Interviewer: A tryptophan on one strand stands out at this site on the bacterial N-acetyltransferase GCN5, where an 85-residue minibinder is modelled.

The target sequence is MLPLLYKYYSSGIWLTDDERDLVGVAYFAPERMTEGTWNLYLIAIHPKYQKRGRGTALLAQIEKMLVERGERILLVETSGLESFKYVRDFYHKCGFEEEARIRDFYQVGEDKIVFRKVLVT

The starting binder is MSDEEFLRKFLALVAKATSDNAVEELEELKEELEEDPDSEFSRFLVRIISLFLDIIKENEDGGLERFYVNPSLKEVVEEFEEERR

Here is the predicted structure of the unmutated complex.
């Protein structure tokens, strides 16, 4: 069971996975000019706890909260570089689908990849 | 500095944390927050900064991986700064 704490700052929600130590943190906020679309801007797990399902659990709690609020879509953007494949794999495992790719968005050879998950009720 | 200004400064630092001085700036922000140790907000943000410092120390090049920070956060932070002016 994740001992969760959340706070509302900077137009978004901060969610922490907090036991004896701070295990992880996430920041997510509504997408401007939309109804029910949110962005995951930050998700981090302490190195001591990485690769033990804590990132997946934290993301699942974000989705649960947004579903309970009646929200519709959660987006997350990441890099198309080979060094970021493990990040893209993580989002695929969490049920996100690649929605868009904008070639050379960040720089030549580095695409923006947009992942999307529908938050159904 | 207000709670919101501390938080925005933290977000700006992590959004730009590929720079060589990100650790120093995060440590300075942490020290400033520790001047008010009874503040619930200060304790909240100090713990988050400490987590990011530990992540940076674990990664050899001292930077944050983009997996932990959505690249669009930089744009959001820049919008906050423009609205303040």
């Amino acid at each position: 069971m994740l001992p969760l704490l959340y706070k509302y700052y900077s137009s978004g929600i901060w969610l922490t996975d907090d036991e004896r130590d701070l295990v992880g943190v996430a920041y997510f906020a509504p997408e401007r000019m939309t109804e029910g679309t949110w962005n995951l801007y930050l998700i981090a797990i302490h190195p001591k706890y990485q690769k033990r399902g804590r990132g997946t659990a934290l993301l699942a709690q974000i989705e649960k909260m947004l579903v309970e609020r009646g929200e519709r879509i959660l987006l997350v953007e990441t890099s198309g570089l080979e060094s970021f494949k493990y990040v893209r794999d993580f989002y695929h495992k969490c049920g996100f689908e690649e929605e868009a790719r904008i070639r050379d968005f960040y720089q030549v050879g580095e695409d923006k990849i947009v992942f999307r998950k529908v938050l159904v009720t | 500095m207000s709670d919101e200004e501390f938080l925005r400064k933290f977000l700006a630092l992590v959004a730009k944390a590929t720079s060589d001085n990100a650790v120093e700036e995060l440590e300075e922000l942490k020290e400033e927050l520790e001047e008010d140790p009874d503040s619930e907000f200060s304790r909240f943000l100090v713990r988050i900064i400490s987590l990011f410092l530990d992540i940076i120390k674990e990664n050899e090049d001292g930077g944050l991986e983009r997996f932990y920070v959505n690249p669009s956060l930089k744009e959001v932070v820049e919008e906050f700064e423009e609205e303040r002016r």

How are variants judged?

Designer: Every structure and outcome here is computed, with no affinity measured. Each variant is compared with the parent sequence, the best design so far.

Interviewer: What does p.Leu7Gln do in the binder's first helix?

Designer: Predicted affinity is essentially unchanged. Leu7 rests against that tryptophan, target Trp14, whereas glutamine only grazes target Tyr9, Ser10 and Tyr27. Binder Phe6 picks up Trp14, which may compensate. Leucine stays.

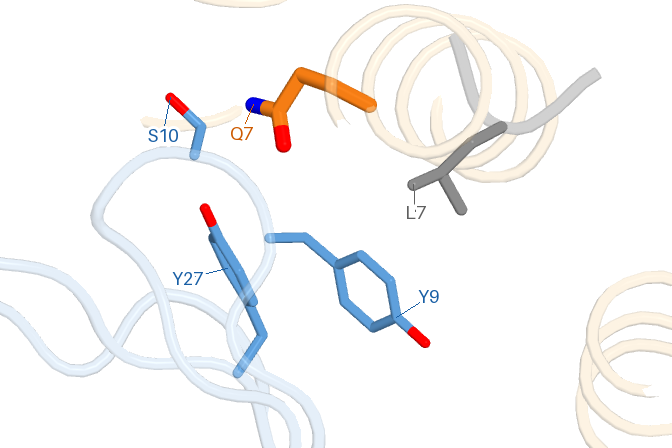
The p.Leu7Gln site with target Tyr9, Ser10 and Tyr27, showing the old side chain in gray, the new in orange and target residues in blue. Here and below, any dashes link polar atoms that lie close in one sampled model; the text follows the consensus of the predictions, so the two can differ.

Interviewer: And p.Leu51Ala, in the third helix?

Designer: Predicted affinity decreases sharply. Leu51 fits against target Leu22, Gly24 and His46, and with alanine the complex cannot be placed reliably. A methyl group probably leaves too much of that patch unfilled.

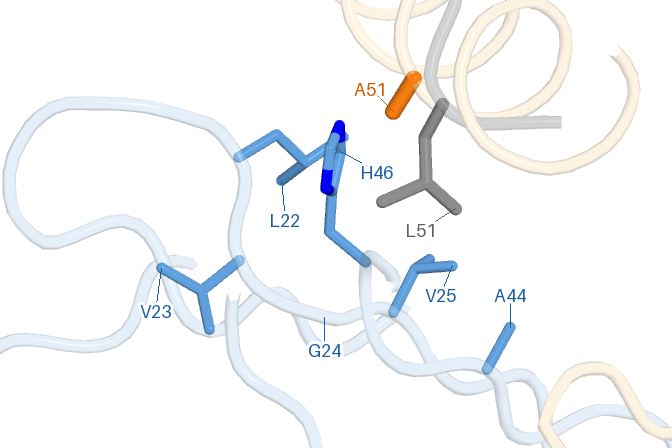
The p.Leu51Ala site with target Leu22, Gly24 and His46.

Interviewer: What about p.Glu40Tyr, in the same helix?

Designer: It scores level with the parent sequence and is not kept. Glu40 has no stable partner, while tyrosine leans on target Lys7. Binder Arg66 meanwhile trades its contacts with target Phe84 and Glu110 for a backbone hydrogen bond to target Tyr86.

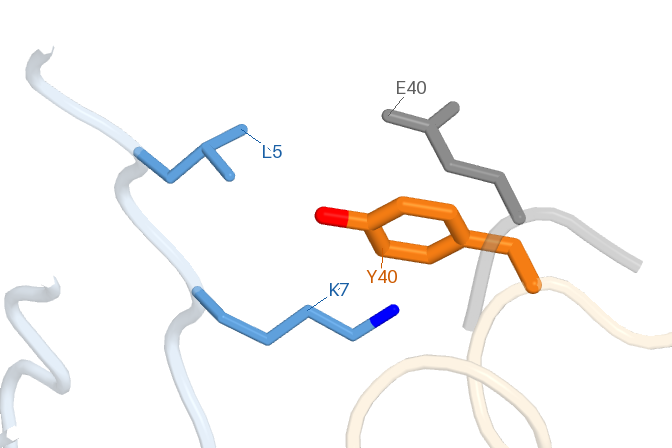
The p.Glu40Tyr site with target Leu5 and Lys7.

Interviewer: How does p.Glu65Pro fare in the loop that follows?

Designer: It is computed to be favorable and joins the parent sequence. Glutamate's hydrogen bond to target Tyr86 disappears and proline makes no lasting contact, so contacts don't explain the gain. Proline restricts the backbone, perhaps holding the loop in a useful shape.

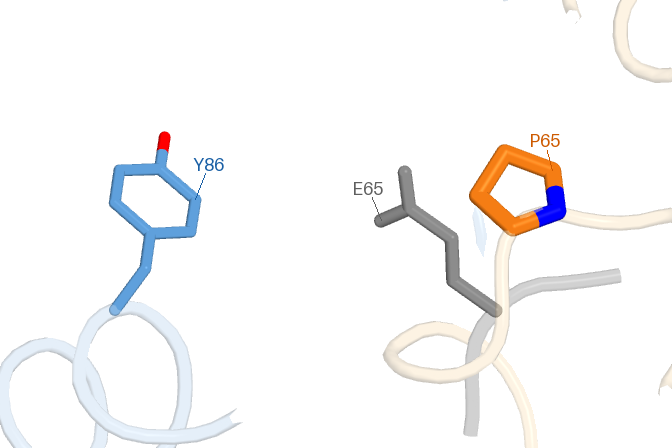
The p.Glu65Pro site with target Tyr86.

Interviewer: And next door, p.Leu64Gln?

Designer: That scores below the parent sequence. Leu64 has no consistent target contact, and glutamine only brushes target Tyr86. Neighboring contacts rearrange, with binder Arg66 leaving target Phe84, so the effect may be indirect.

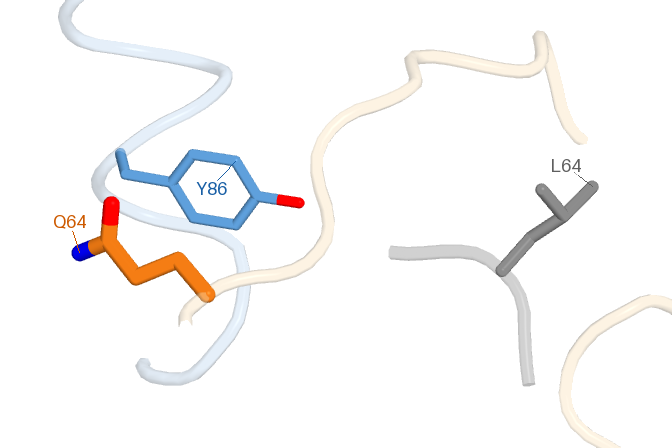
An overlay of p.Leu64Gln with target Tyr86.

Interviewer: What happens with p.Val76Leu, in the fourth helix?

Designer: Predicted affinity increases, and leucine is carried forward. Valine touches target Tyr41, while the longer leucine reaches target Tyr27 as well, plausibly burying more aromatic surface. Binder Leu11 also gains target Tyr27, and binder Val69 gains target Leu42.

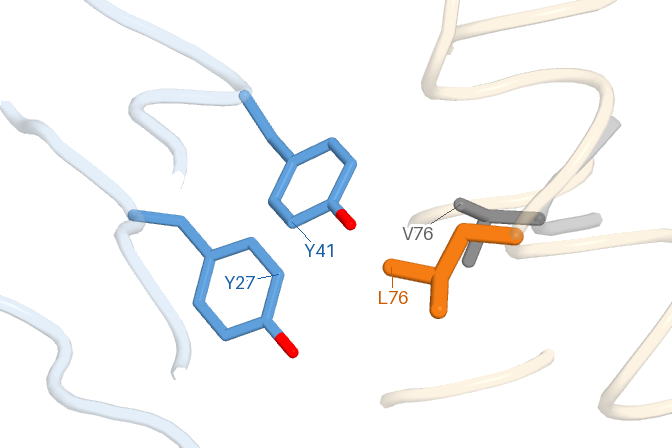
The p.Val76Leu site with target Tyr27 and Tyr41.

Interviewer: What does p.Leu64Gln do with Leu76 in place?

Designer: It is again computed to be unfavorable. Neither side chain holds on to the target. Binder Tyr68 gains contacts, but Arg66 loses both target Phe84 and its salt bridge to target Glu110.

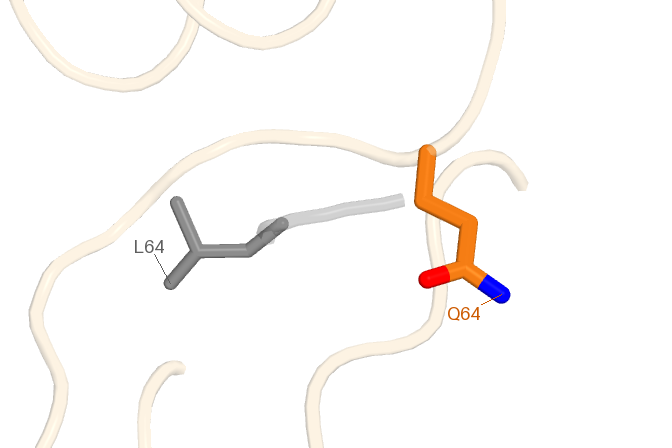
An overlay of p.Leu64Gln, with no target residue near enough to draw.

Interviewer: And p.Arg66Phe, in that loop?

Designer: It scores far below the parent sequence. Arginine lies against target Phe84 and pairs with target Glu110. Phenylalanine instead meets target Ile43, Ile45, Gln50 and Phe90 and adds backbone hydrogen bonds. Those new contacts apparently cannot make up for the lost charge pair and the rearranged loop.

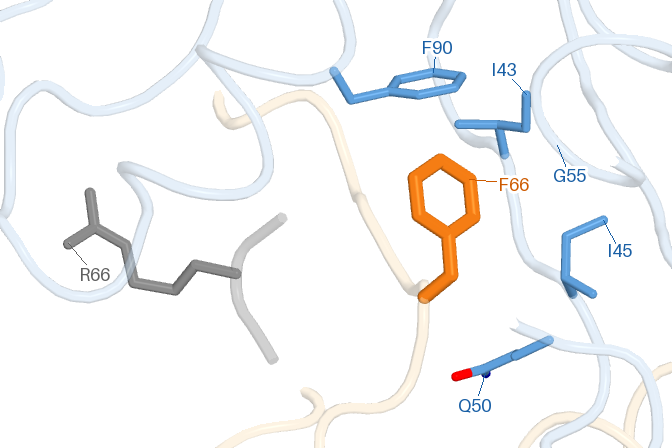
An overlay of p.Arg66Phe with target Ile43, Ile45, Gln50 and Phe90.

Interviewer: How about p.Glu4Asn, in the first helix?

Designer: Predicted affinity decreases. Glu4 hydrogen-bonds to the backbone and side chain of target Ser10, whereas the shorter, neutral asparagine just skims target Tyr9. Binder Leu76 also loses target Tyr27, so the cause is hard to isolate.

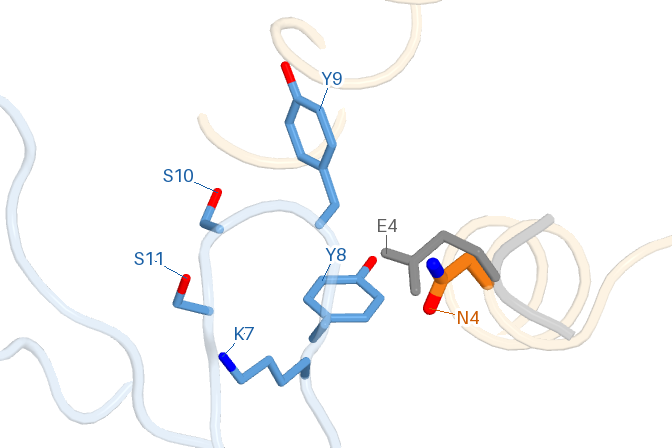
The p.Glu4Asn site with target Tyr9 and Ser10.

Interviewer: What of p.Val69Phe, back in the loop?

Designer: The mutation is computed to be unfavorable. Valine nestles against target Leu42, but phenylalanine makes only glancing contact with it and target Tyr41. The ring probably fits poorly here.

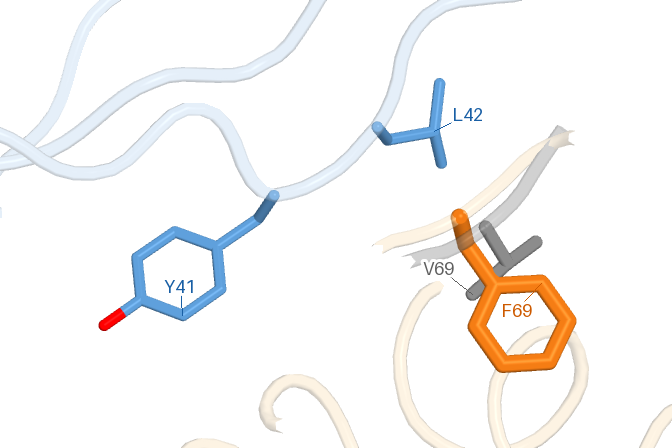
The p.Val69Phe site with target Tyr41 and Leu42.

Interviewer: And p.Leu7Phe?

Designer: This variant scores below the parent sequence. Both side chains touch target Tyr9 and Trp14. Elsewhere, binder Phe44 gains target Thr16 and binder Leu76 loses target Tyr27. Since glutamine is tolerated here, the ring's bulk may be what matters.

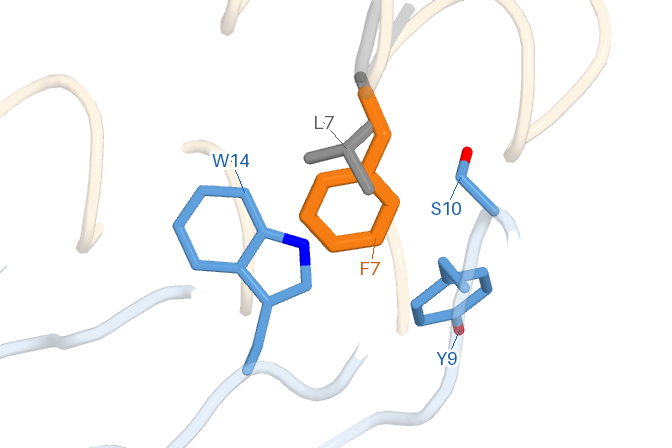
The p.Leu7Phe site with target Tyr9, Ser10 and Trp14.

Interviewer: What does p.Glu4Asp do?

Designer: Predicted affinity holds steady, and glutamate stays. Aspartate loses the hydrogen bonds to target Ser10 and finds no regular partner, so those bonds look dispensable. Set beside asparagine, it suggests that negative charge matters more than reach.

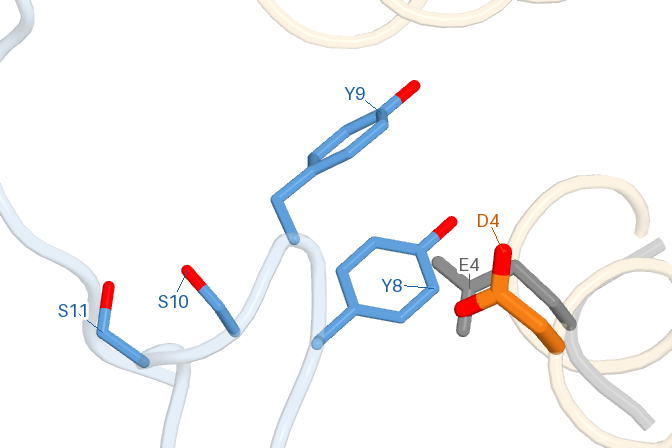
The p.Glu4Asp site with target Tyr9 and Ser10.

Interviewer: And the loop mutation p.Asn70Asp?

Designer: It is computed to be strongly unfavorable. Both residues pair backbone to backbone with target Tyr41, but only asparagine hydrogen-bonds to the backbone of target Leu40. Aspartate lacks a side-chain donor and puts negative charge beside target Glu77, where repulsion is likely.

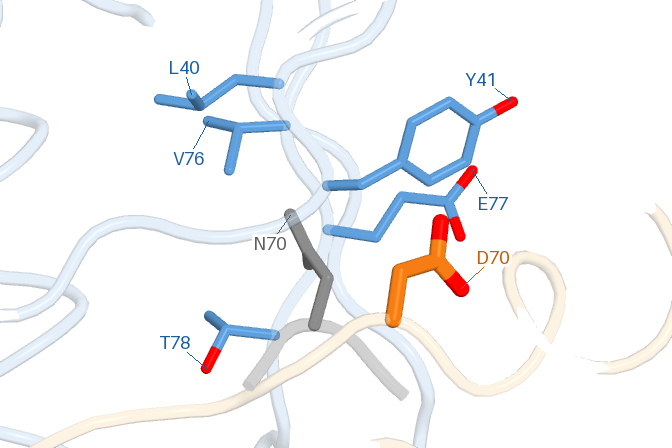
The p.Asn70Asp site with target Leu40, Tyr41 and Glu77.

Interviewer: How does p.Leu76Phe compare?

Designer: Predicted affinity decreases. Phenylalanine keeps target Tyr27 and Tyr41 and adds target Ala29, but binder Val69 loses target Leu42. With leucine ahead of both valine and phenylalanine, an intermediate size seems to fit best.

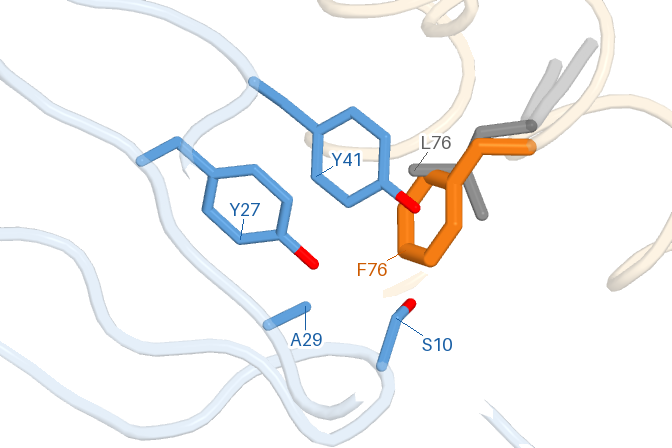
The p.Leu76Phe site with target Tyr27, Ala29 and Tyr41.

Interviewer: And p.Leu73Phe, a helical turn away?

Designer: Predicted affinity decreases substantially. Leucine sits against target Tyr41, and phenylalanine adds target Tyr27 while binder Glu4 loses target Ser10. That loss alone is an unlikely cause, given the aspartate result, but the ring may crowd nearby helices.

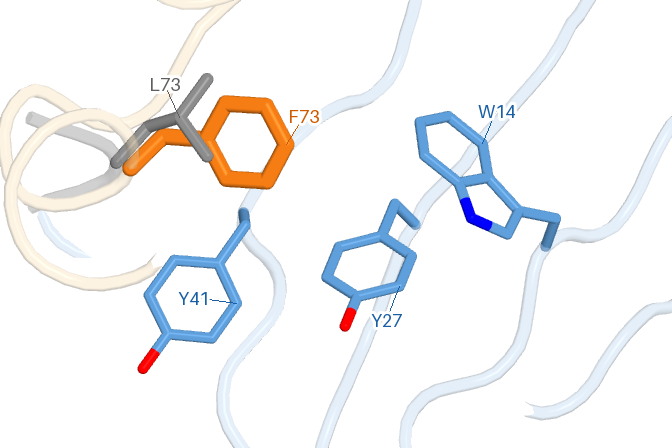
The p.Leu73Phe site with target Trp14, Tyr27 and Tyr41.

Interviewer: What about its neighbor, with p.Ser72Glu?

Designer: It scores above the parent sequence and is adopted. Serine by now only grazes target Tyr41 and Glu77. Glutamate lies along Glu77 and forms a salt bridge with target Lys112, while binder Asn70 gains a hydrogen bond to Glu77. Reaching the lysine probably makes an acid suitable here, unlike at position 70.

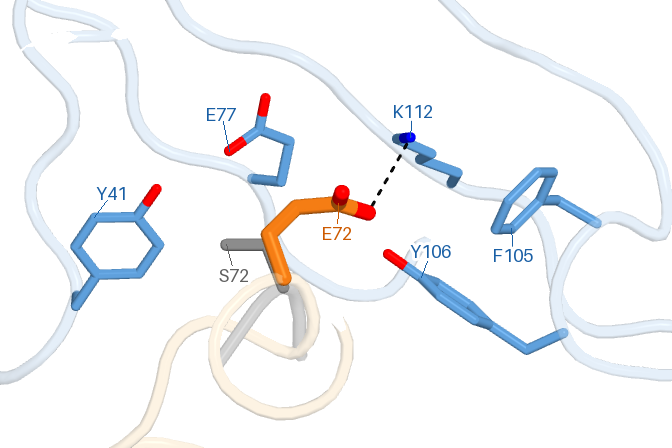
The p.Ser72Glu site with target Tyr41, Glu77 and Lys112.

Interviewer: What does p.Leu64Gln do alongside Glu72?

Designer: Predicted affinity decreases steeply. Leucine has no firm target contact, and glutamine merely brushes target Gln50 and Lys51. Binder Arg66 again loses target Phe84 and Glu110, and binder Phe67 also leaves Phe84. I infer that Leu64 helps position the loop.

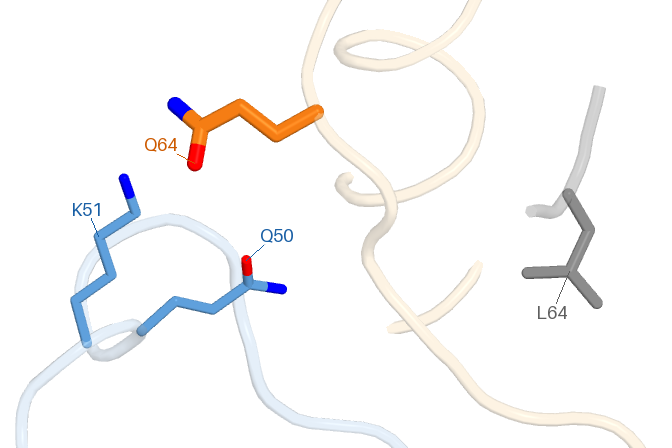
An overlay of p.Leu64Gln with target Gln50 and Lys51.

Interviewer: Which design comes out best overall?

Designer: The one carrying p.Glu65Pro/p.Ser72Glu/p.Val76Leu, which scores far above the start and has a confidently predicted interface.

Its sequence is MSDEEFLRKFLALVAKATSDNAVEELEELKEELEEDPDSEFSRFLVRIISLFLDIIKENEDGGLPRFYVNPELKELVEEFEEERR

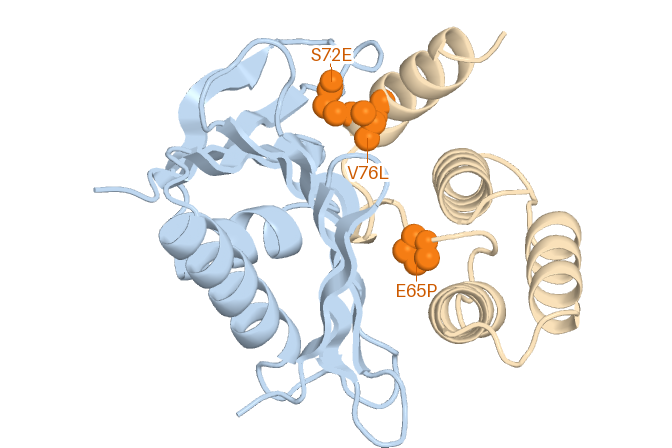
The final complex, with the target pale blue, the binder pale orange and the mutated side chains as orange spheres.

Interviewer: So what does this target want from a binder?

Designer: The predictions favor hydrophobic side chains of the right size along its strands: binder Leu51 against target Leu22, Gly24 and His46, Val69 against target Leu42, and Leu73 and Leu76 against target Tyr41, with Leu76 also reaching Tyr27. Binder Phe10, Leu11 and Phe44 cover target Trp14, though they are untested.

Among polar contacts, they favor a neutral hydrogen-bond donor, Asn70, beside target Leu40 and Glu77, with binder Arg66 paired to target Glu110 and binder Glu72 to target Lys112. They also prefer an acid at binder position 4, and Leu64 and Pro65 in the loop despite their lack of steady contacts.

The modelled results argue against shrinking Leu51 to alanine, putting aspartate at binder position 70 or glutamine at 64, and placing phenylalanine at 7, 66, 69, 73 or 76, even where it touches more of the target.